The starting design is a 124-residue nanobody (VHH) that sits against a MerR family transcriptional regulator from Rhizobiaceae, meeting a mostly helical patch with its CDR2 and CDR3 loops. All structures shown or described here, and every gain, loss or lack of change in binding, are computational estimates rather than measurements.

Target sequence: MDDAARLNADRTSEPKALHSARKMPQIGLPDRLPPEPLTIADMAELFGVTHRTLHFYEEKGLISSERAGAMRVYGHDDVTRMAVVSACREGGMPVAVIQDMLGAMDEAATPEQADAIFRDTLVSCKRELTAGISTIRRQMQQIENLLNQVVPDHPAADETHPALTEREIQCLKMMADGLSIERIAAAFAITPLEADALEKDVIARLGAANRSQSIAKALIAGLISD

Starting nanobody sequence: QVQLVESGGGLVQAGGSLTLSCVASGRISSSDVMGWFRQAPGKEREFVAAIIWKYGITNYADSVKGRFTISRDDAKNTVYLQMNSLKPEETAVYYCAARNLDYPVTAEKGYAYWGQGTQVTVSS

Structure prediction before any mutation:
């Protein structure tokens, strides 16, 4: 019965918390944090996300928690890491890219090297988004060419569109620049719930299924420019 | 580093108009927010108006809506506050301030750069 299976020190070394504290950029942090330990409700409130989102991020290894009895708890180091994750997700960064970035940052020898990895990842993602805009423009041109060929009563200049309010156009421009709901809310000095409703109204007014499609339709309609 | 210099303050009669200017020196990010705050004698500093450079989105305190207009001139790196129908209770030092778009633009917390202020006095 007695064996070396009681040697579980490797599982309790807690390298996650130590790594996240030393090398995470200090971005998106509120001025005041609740005292440690934070509950999942505290985390959800701080970042304006659901409990499901936090569970998903933990499942994917982007963040981690500890246990206080049956309850998940988080330290301020975990808040710092979540702030980076949240900012990257708001910028449209895929989970796999964030996983690779955080893994490389955790292995960096110095905070300066971790900062360089973060910056390089952001530059690369910005470059990919820029190329994606070029692709969307080409697709829009092809669709317009087809419309000119197959719709006799659809002259290229007949751009009768729903009149969007100035506020809706401003919201659309912020969506096109990749701003999060929280930043749109900050810009209008409204709640994130109200900003989410405004974005959904804009998407619906354009007859789109999601943010990306609404941006594409807006570019085609000339409501925004690149 | 952003430096802010206000001008245009002075004495005006109730019901009158005044335009404040704030010249920003240094680099202004496209997402920067410029705001006006005011502090009357013996009172806490309060939000008046803000504008977001890139989007032109404006926000006003309820007490000044319809009377005050914030605008910008990108070529001069200048923000203006046009104040119409001024009331005596609007006597205060008016401050120009700047911040990133991280919190609601009406919140004084988060404005990292401040001018020295310009006095506005509205006589009855």
């Amino acid at each position: 019965m007695d064996d070396a299976a009681r040697l579980n020190a490797d599982r309790t070394s807690e390298p996650k918390a130590l790594h996240s504290a030393r090398k995470m950029p200090q971005i998106g942090l509120p001025d005041r944090l609740p005292p440690e330990p934070l509950t999942i409700a505290d985390m959800a409130e701080l970042f304006g996300v659901t409990h499901r989102t936090l569970h998903f991020y933990e499942e994917k290894g982007l963040i981690s928690s500890e246990r206080a009895g049956a309850m998940r708890v988080y330290g301020h180091d975990d808040v710092t890491r979540m702030a980076v994750v949240s900012a990257c997700r708001e910028g449209g960064m895929p989970v796999a890219v964030i996983q690779d970035m955080l893994g490389a940052m955790d292995e960096a020898a110095t905070p300066e090297q971790a900062d360089a990895i973060f910056r390089d990842t952001l530059v690369s993602c910005k470059r990919e988004l820029t190329a994606g805009i070029s692709t969307i423009r080409r697709q829009m041109q092809q669709i317009e060419n087809l419309l000119n060929q197959v719709v006799p009563d659809h002259p290229a200049a007949d751009e009768t569109h729903p009149a969007l309010t100035e506020r809706e156009i401003q919201c659309l421009k912020m969506m096109a620049d990749g701003l999060s709901i929280e930043r749109i809310a900050a810009a209008f000095a409204i709640t994130p719930l109200e900003a989410d409703a405004l974005e959904k109204d804009v998407i619906a007014r354009l007859g789109a299924a999601n943010r990306s499609q609404s941006i594409a339709k807006a570019l085609i309609a000339g409501l925004i420019s690149d | 580093q952003v430096q802010l210099v206000e001008s245009g303050g002075g004495l005006v009669q109730a019901g009158g108009s005044l335009t404040l200017s704030c010249v920003a020196s240094g680099r202004i990010s496209s997402s920067d927010v410029m705001g006006w705050f005011r502090q009357a004698p013996g009172k806490e500093r309060e939000f008046v108006a803000a504008i977001i450079w890139k989007y032109g989105i404006t926000n006003y305190a309820d007490s000044v809506k319809g009377r005050f207009t914030i605008s910008r001139d990108d070529a001069k790196n200048t923000v203006y506050l046009q104040m119409n129908s001024l009331k005596p209770e609007e006597t205060a030092v008016y401050y120009c301030a700047a911040r990133n778009l991280d919190y609601p633009v009406t919140a004084e917390k988060g404005y990292a750069y401040w001018g020295q202020g310009t006095q506005v006095t509205v006589s009855s």

Residues are numbered sequentially along each chain, not by an antibody scheme. In CDR2, Tyr55 lies against the target's Lys173, Met174, Asp177 and Leu179 and hydrogen-bonds to Asp177, which also forms a salt bridge with the binder's Lys54. Ile57 rests on the target's Gln170, Met174, Ala187 and Phe188. Ile52 touches the target's Ala187, and Asn59 hydrogen-bonds to that alanine's backbone.

In CDR3, Leu101 covers the target's Ala186 and Ala187 and makes a backbone hydrogen bond to its Arg183, while Val105 pairs backbone to backbone with Ala186. Each variant carries one substitution in the binder and is compared with the template, meaning the best design so far.

Y103F: no predicted change in binding. Tyr103 in CDR3 only grazes the target's Ala186, and phenylalanine does the same. The substitution removes the hydroxyl and keeps the ring, so the hydroxyl appears to contribute little. The starting design remains the template.

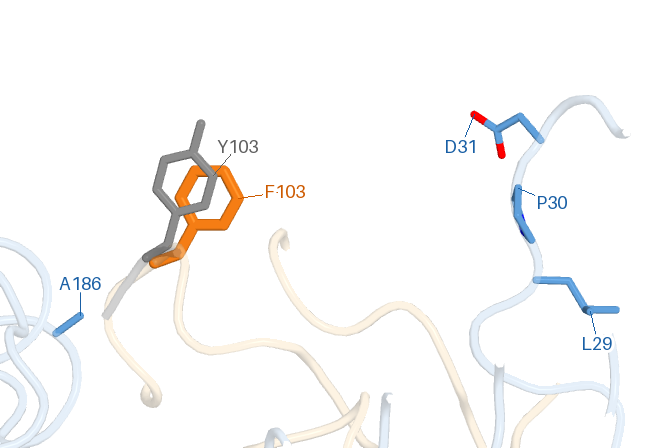
Y103F near the target's Leu29, Pro30, Asp31 and Ala186, with the old side chain in gray, the new one in orange and target residues in blue. In every panel, a dashed line is a polar contact in that particular model; some don't hold up in repeat predictions, and the text doesn't count them.

In the D102N variant, the predicted interaction with the target is weakened. Both aspartate and asparagine at this CDR3 position make only marginal contact with the target's Arg183. They are nearly the same shape, but asparagine has no negative charge. A reasonable inference is that the aspartate attracts the arginine even without close contact, and Asp102 stays.

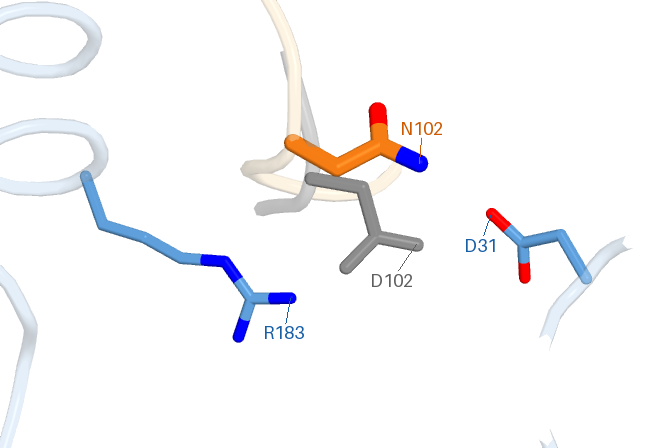
D102N with the target's Asp31 and Arg183.

After Y103R, the binder is predicted to bind more loosely. Arginine brushes the target's Ala186 just as tyrosine does, so the contacts do not explain the loss. Since phenylalanine is tolerated here, the position may prefer an aromatic ring, or a positive charge may be unwelcome near the target's Arg183. The template keeps Tyr103.

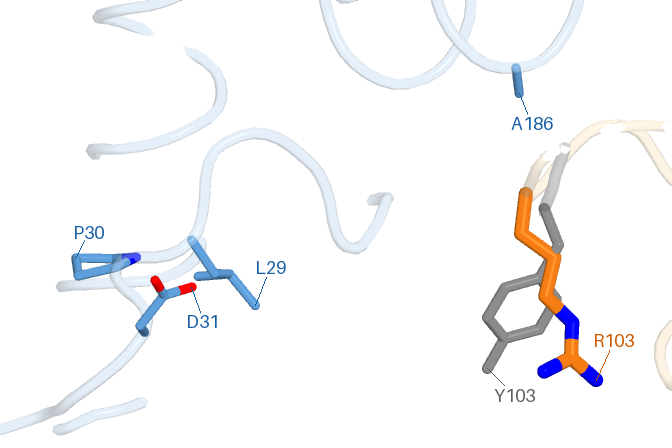
Y103R with the target's Leu29, Pro30, Asp31 and Ala186.

The L101F variant is predicted to bind the target about as well as the template. The larger CDR3 side chain still touches the target's Ala187 and now lies against Leu179 and Arg183, but it gives up leucine's contact with Ala186 and the backbone hydrogen bond to Arg183. The binder shifts on the target, so that Val105 loses its backbone bond to Ala186 while the Tyr55 backbone gains one to the target's Gln170. The gains and losses seem to cancel, and the substitution is not adopted.

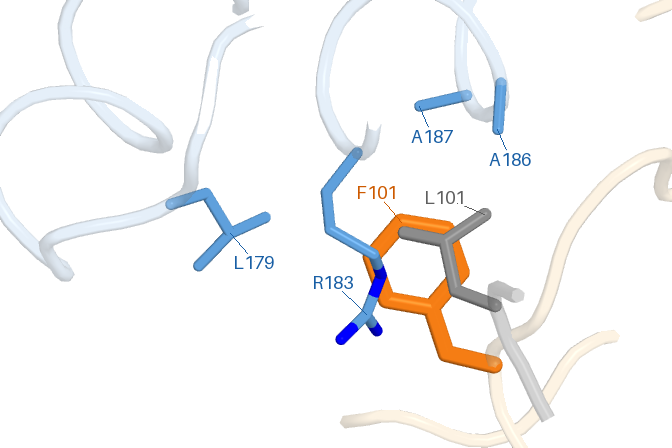
L101F with the target's Leu179, Arg183, Ala186 and Ala187.

Predicted engagement of the target by the N59A variant falls sharply. Asn59 in CDR2 hydrogen-bonds to the backbone of the target's Ala187, which alanine's methyl group cannot do, and the variant has no reliably modelled binding position. A bond to the target's backbone has strict geometry, so this one plausibly helps hold the loop in register. Asn59 is retained.

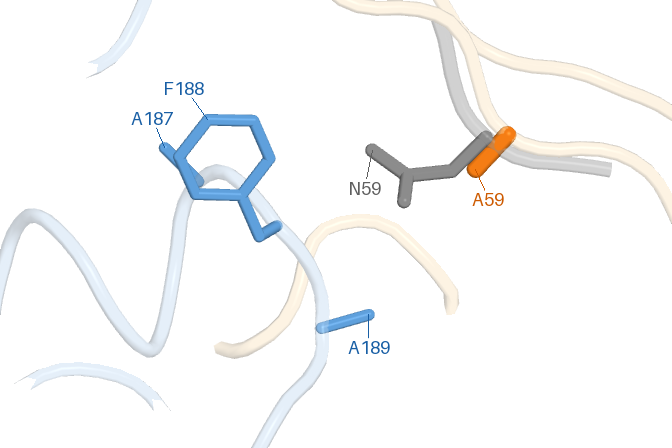
N59A with the target's Ala187, Phe188 and Ala189.

P104G: a worse binder, by prediction. Proline and glycine each make only slight contact with the target's Ala186, and the differences show up in their CDR3 neighbours. Leu101 comes off Ala186, and Val105 loses its backbone hydrogen bond to it. The Tyr55 backbone gains a bond to the target's Gln170, evidently without making up the difference. Proline restricts a backbone and glycine frees it, so Pro104 probably keeps the loop in a shape that fits the target. It stays in the template.

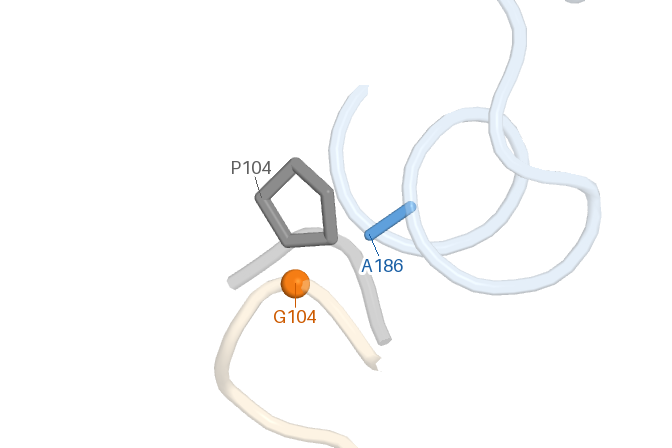
P104G with the target's Ala186.

In the Y55D variant, the computed interaction with the target is greatly weakened, and no dependable bound arrangement emerges. The tyrosine in CDR2 spreads its ring over the target's Lys173, Met174 and Leu179 and hydrogen-bonds to Asp177. Aspartate is too short to cover that surface and would bring a negative charge close to Asp177. Either could account for the loss, and the variant is dropped.

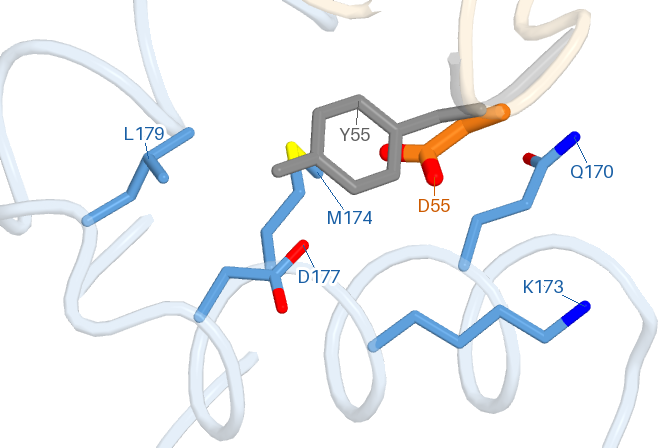
Y55D laid onto the template's pose, with the target's Gln170, Lys173, Met174, Asp177 and Leu179.

After Y55V, the binder is expected to bind far more loosely. Here too the model cannot place it on the target with confidence. Valine is hydrophobic and uncharged, but it has neither tyrosine's reach nor a group that can hydrogen-bond to the target's Asp177. This suggests that removing the tyrosine is costly even without introducing a charge. The template is unchanged.

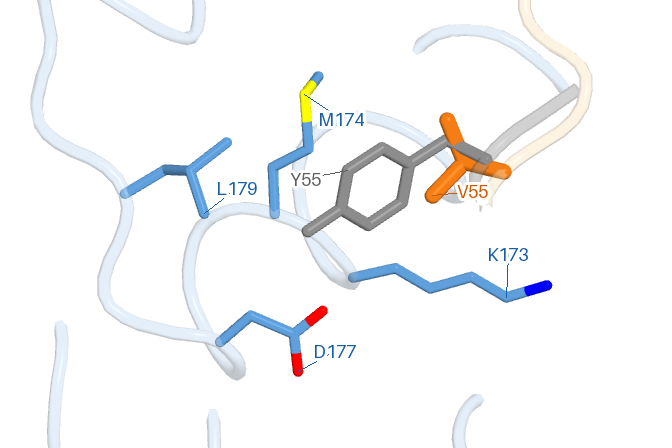
Y55V laid onto the template's pose, with the target's Lys173, Met174, Asp177 and Leu179.

The Y55W variant is predicted to bind the target worse than the template. Tryptophan keeps the contacts with the target's Met174, Asp177 and Leu179 and still hydrogen-bonds to Asp177, but it no longer lies against Lys173. The loss is smaller than with aspartate or valine, which fits a site that wants a large ring bearing a hydrogen-bond donor. The indole's different shape seems to fit less well, and Tyr55 stays.

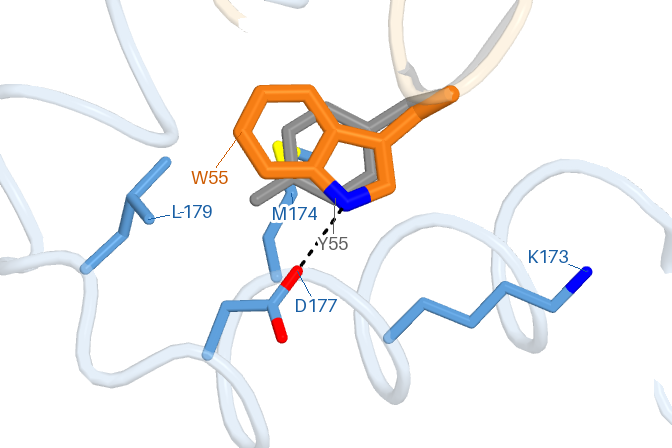
Y55W with the target's Lys173, Met174, Asp177 and Leu179.

Modelled engagement of the target by the I52M variant is essentially unchanged. Methionine at this CDR2 position touches the target's Ala187 as isoleucine does, but the binder settles differently. The backbones of Tyr55 and Gly56 gain hydrogen bonds to the target's Gln170, while Leu101 loses its contacts with Ala186 and Ala187. The longer side chain appears to trade CDR3 packing for CDR2 bonding with no net benefit, so it is not carried forward.

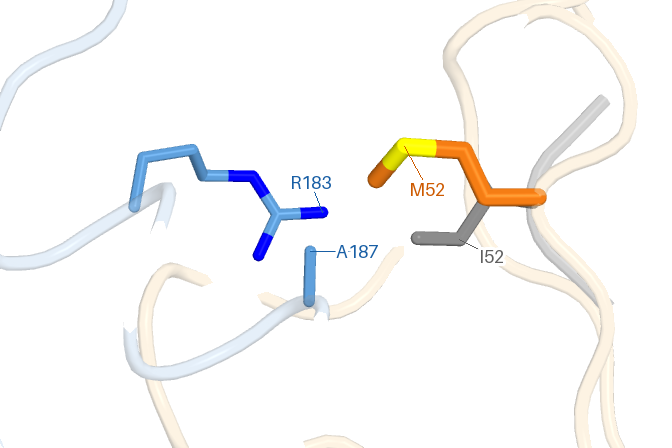
I52M with the target's Arg183 and Ala187, the old binder laid onto the new pose.

G56Q: no expected change in binding. Gly56 in CDR2 is at the fringe of the interface, just skimming the target's Gln170, and glutamine makes no firmer contact. There seems to be room for a side chain here but little for it to do. The template keeps glycine.

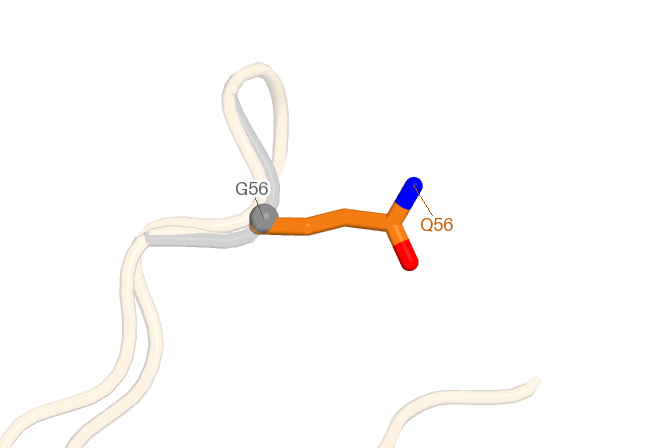
G56Q, with no target residue close enough to be drawn.

In the I52V variant, the predicted interaction with the target is strengthened. Valine is one methylene smaller than isoleucine and still rests on the target's Ala187. The Tyr55 backbone gains the hydrogen bond to the target's Gln170, and no contact is lost. That bond also appears with L101F, P104G and I52M, but each of those gives up CDR3 contacts. The smaller side chain may let CDR2 settle closer without disturbing CDR3. This variant becomes the template.

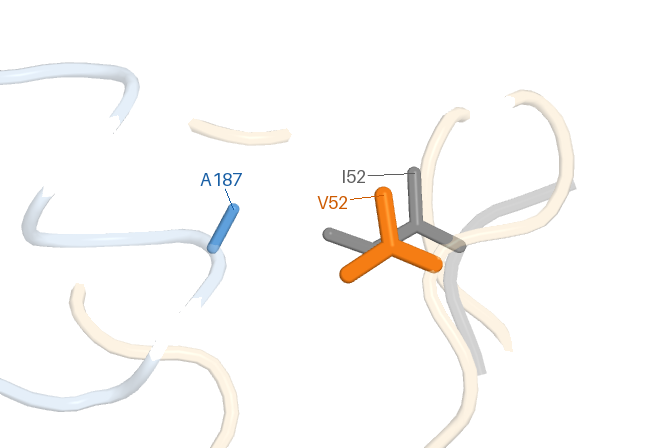
I52V with the target's Ala187.

After I57M, the binder is predicted to bind much more loosely than the new template. Methionine in CDR2 reaches the same target residues as isoleucine: Gln170, Met174, Ala187 and Phe188. However, the Tyr55 backbone loses its bond to Gln170. That alone hardly explains so large a drop, and it may be that the branched, less flexible isoleucine fills this hydrophobic spot more snugly. Ile57 is kept.

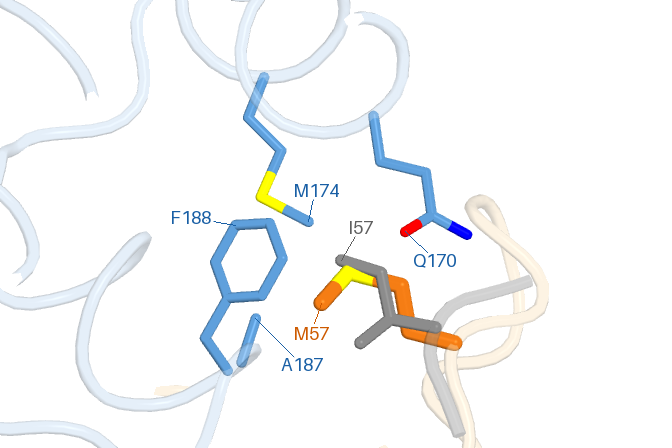
I57M with the target's Gln170, Met174, Ala187 and Phe188.

The Y55H variant is predicted to bind the target far worse, with no convincing placement on it. Histidine is aromatic and can donate a hydrogen bond, but it is shorter and more polar than tyrosine. It probably cannot cover the target's Met174 and Leu179 while also reaching Asp177. A ring and a donor seem insufficient without the size, and the template retains tyrosine.

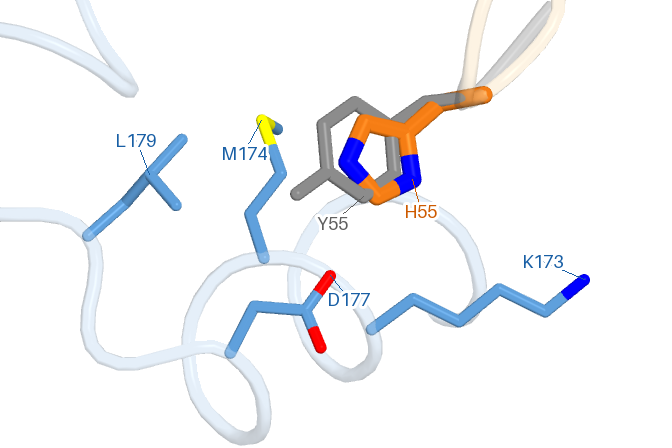
Y55H laid onto the template's pose, with the target's Lys173, Met174, Asp177 and Leu179.

Computed engagement of the target by the R99G variant increases. Neither arginine nor glycine at this position near the start of CDR3 makes a lasting contact with the target, so any explanation is indirect. Removing a bulky, positive side chain might let the loop settle better, or ease its approach to the target's Arg183. The variant becomes the template, now carrying both I52V and R99G.

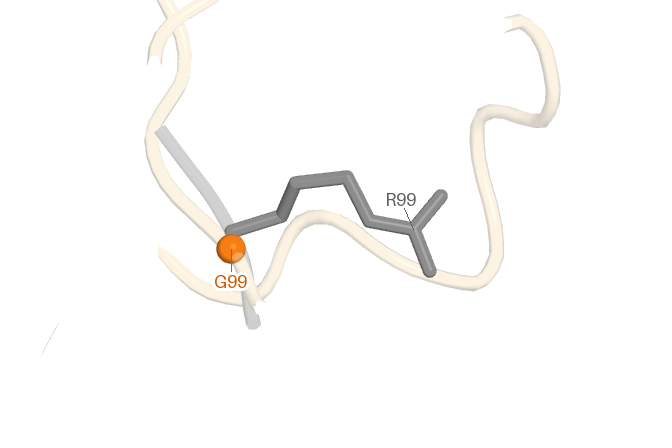
R99G, with no target residue near enough to be drawn.

Y55M: a much worse binder, by prediction. Methionine still lies against the target's Lys173 and Met174, but it loses the contacts with Asp177 and Leu179, the hydrogen bond to Asp177 and the backbone bond to Gln170. A flexible hydrophobic chain appears to reproduce only part of what tyrosine does, and the substitution is not kept.

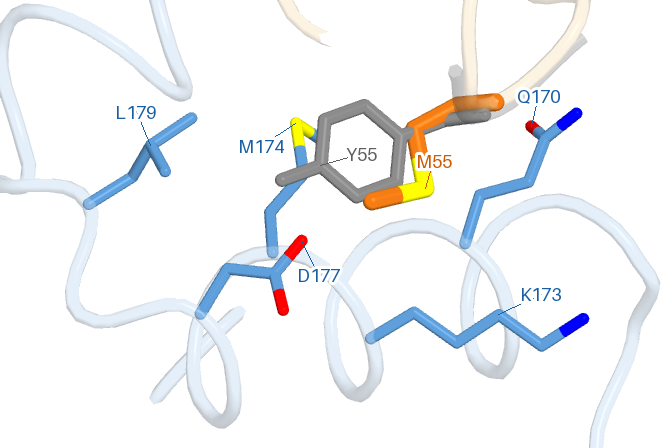
Y55M with the target's Gln170, Lys173, Met174, Asp177 and Leu179.

The best design overall is the starting nanobody with I52V and R99G, and it is predicted to bind far better than the start.

Final nanobody sequence: QVQLVESGGGLVQAGGSLTLSCVASGRISSSDVMGWFRQAPGKEREFVAAIVWKYGITNYADSVKGRFTISRDDAKNTVYLQMNSLKPEETAVYYCAAGNLDYPVTAEKGYAYWGQGTQVTVSS

Its interface is modelled with confidence. CDR2 keeps its original contacts and adds the bond from the Tyr55 backbone to the target's Gln170. The target's Arg183 now forms salt bridges with the binder's Asp32 in CDR1 and Asp102 in CDR3, and Leu101 lies against it in place of the earlier backbone hydrogen bond. Val105 also touches the target's Ala187.

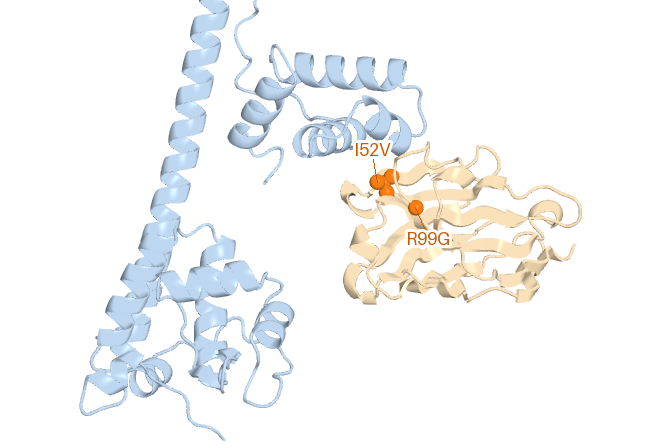
The whole final complex, with the target in pale blue, the binder in pale orange and the side chains that differ from the start as orange spheres.

For this target, the predictions favor an interface carried by CDR2 positions 55, 57 and 59. Position 55 wants tyrosine, whose ring covers the surface around the target's Met174 and Leu179 while it hydrogen-bonds to Asp177. Tryptophan falls short, and aspartate, valine, histidine and methionine fall far shorter. Position 57 favors branched isoleucine over methionine against the target's Met174 and Phe188, and position 59 favors asparagine, which can bond to the backbone of the target's Ala187. At position 52, a small hydrophobic valine is preferred over longer chains. Lys54 pairs with the target's Asp177 in both the starting and final designs, though no variant tests it.

In CDR3, the predictions favor leucine or phenylalanine at 101, a negative charge at 102 facing the target's Arg183, proline at 104, and glycine over arginine at 99. The binder's Gly56 and the hydroxyl of Tyr103 leave some room for change. The changes to avoid are replacing Tyr55, removing the amide at 59, putting methionine at 57, neutralizing Asp102, placing arginine at 103 and loosening the loop with glycine at 104.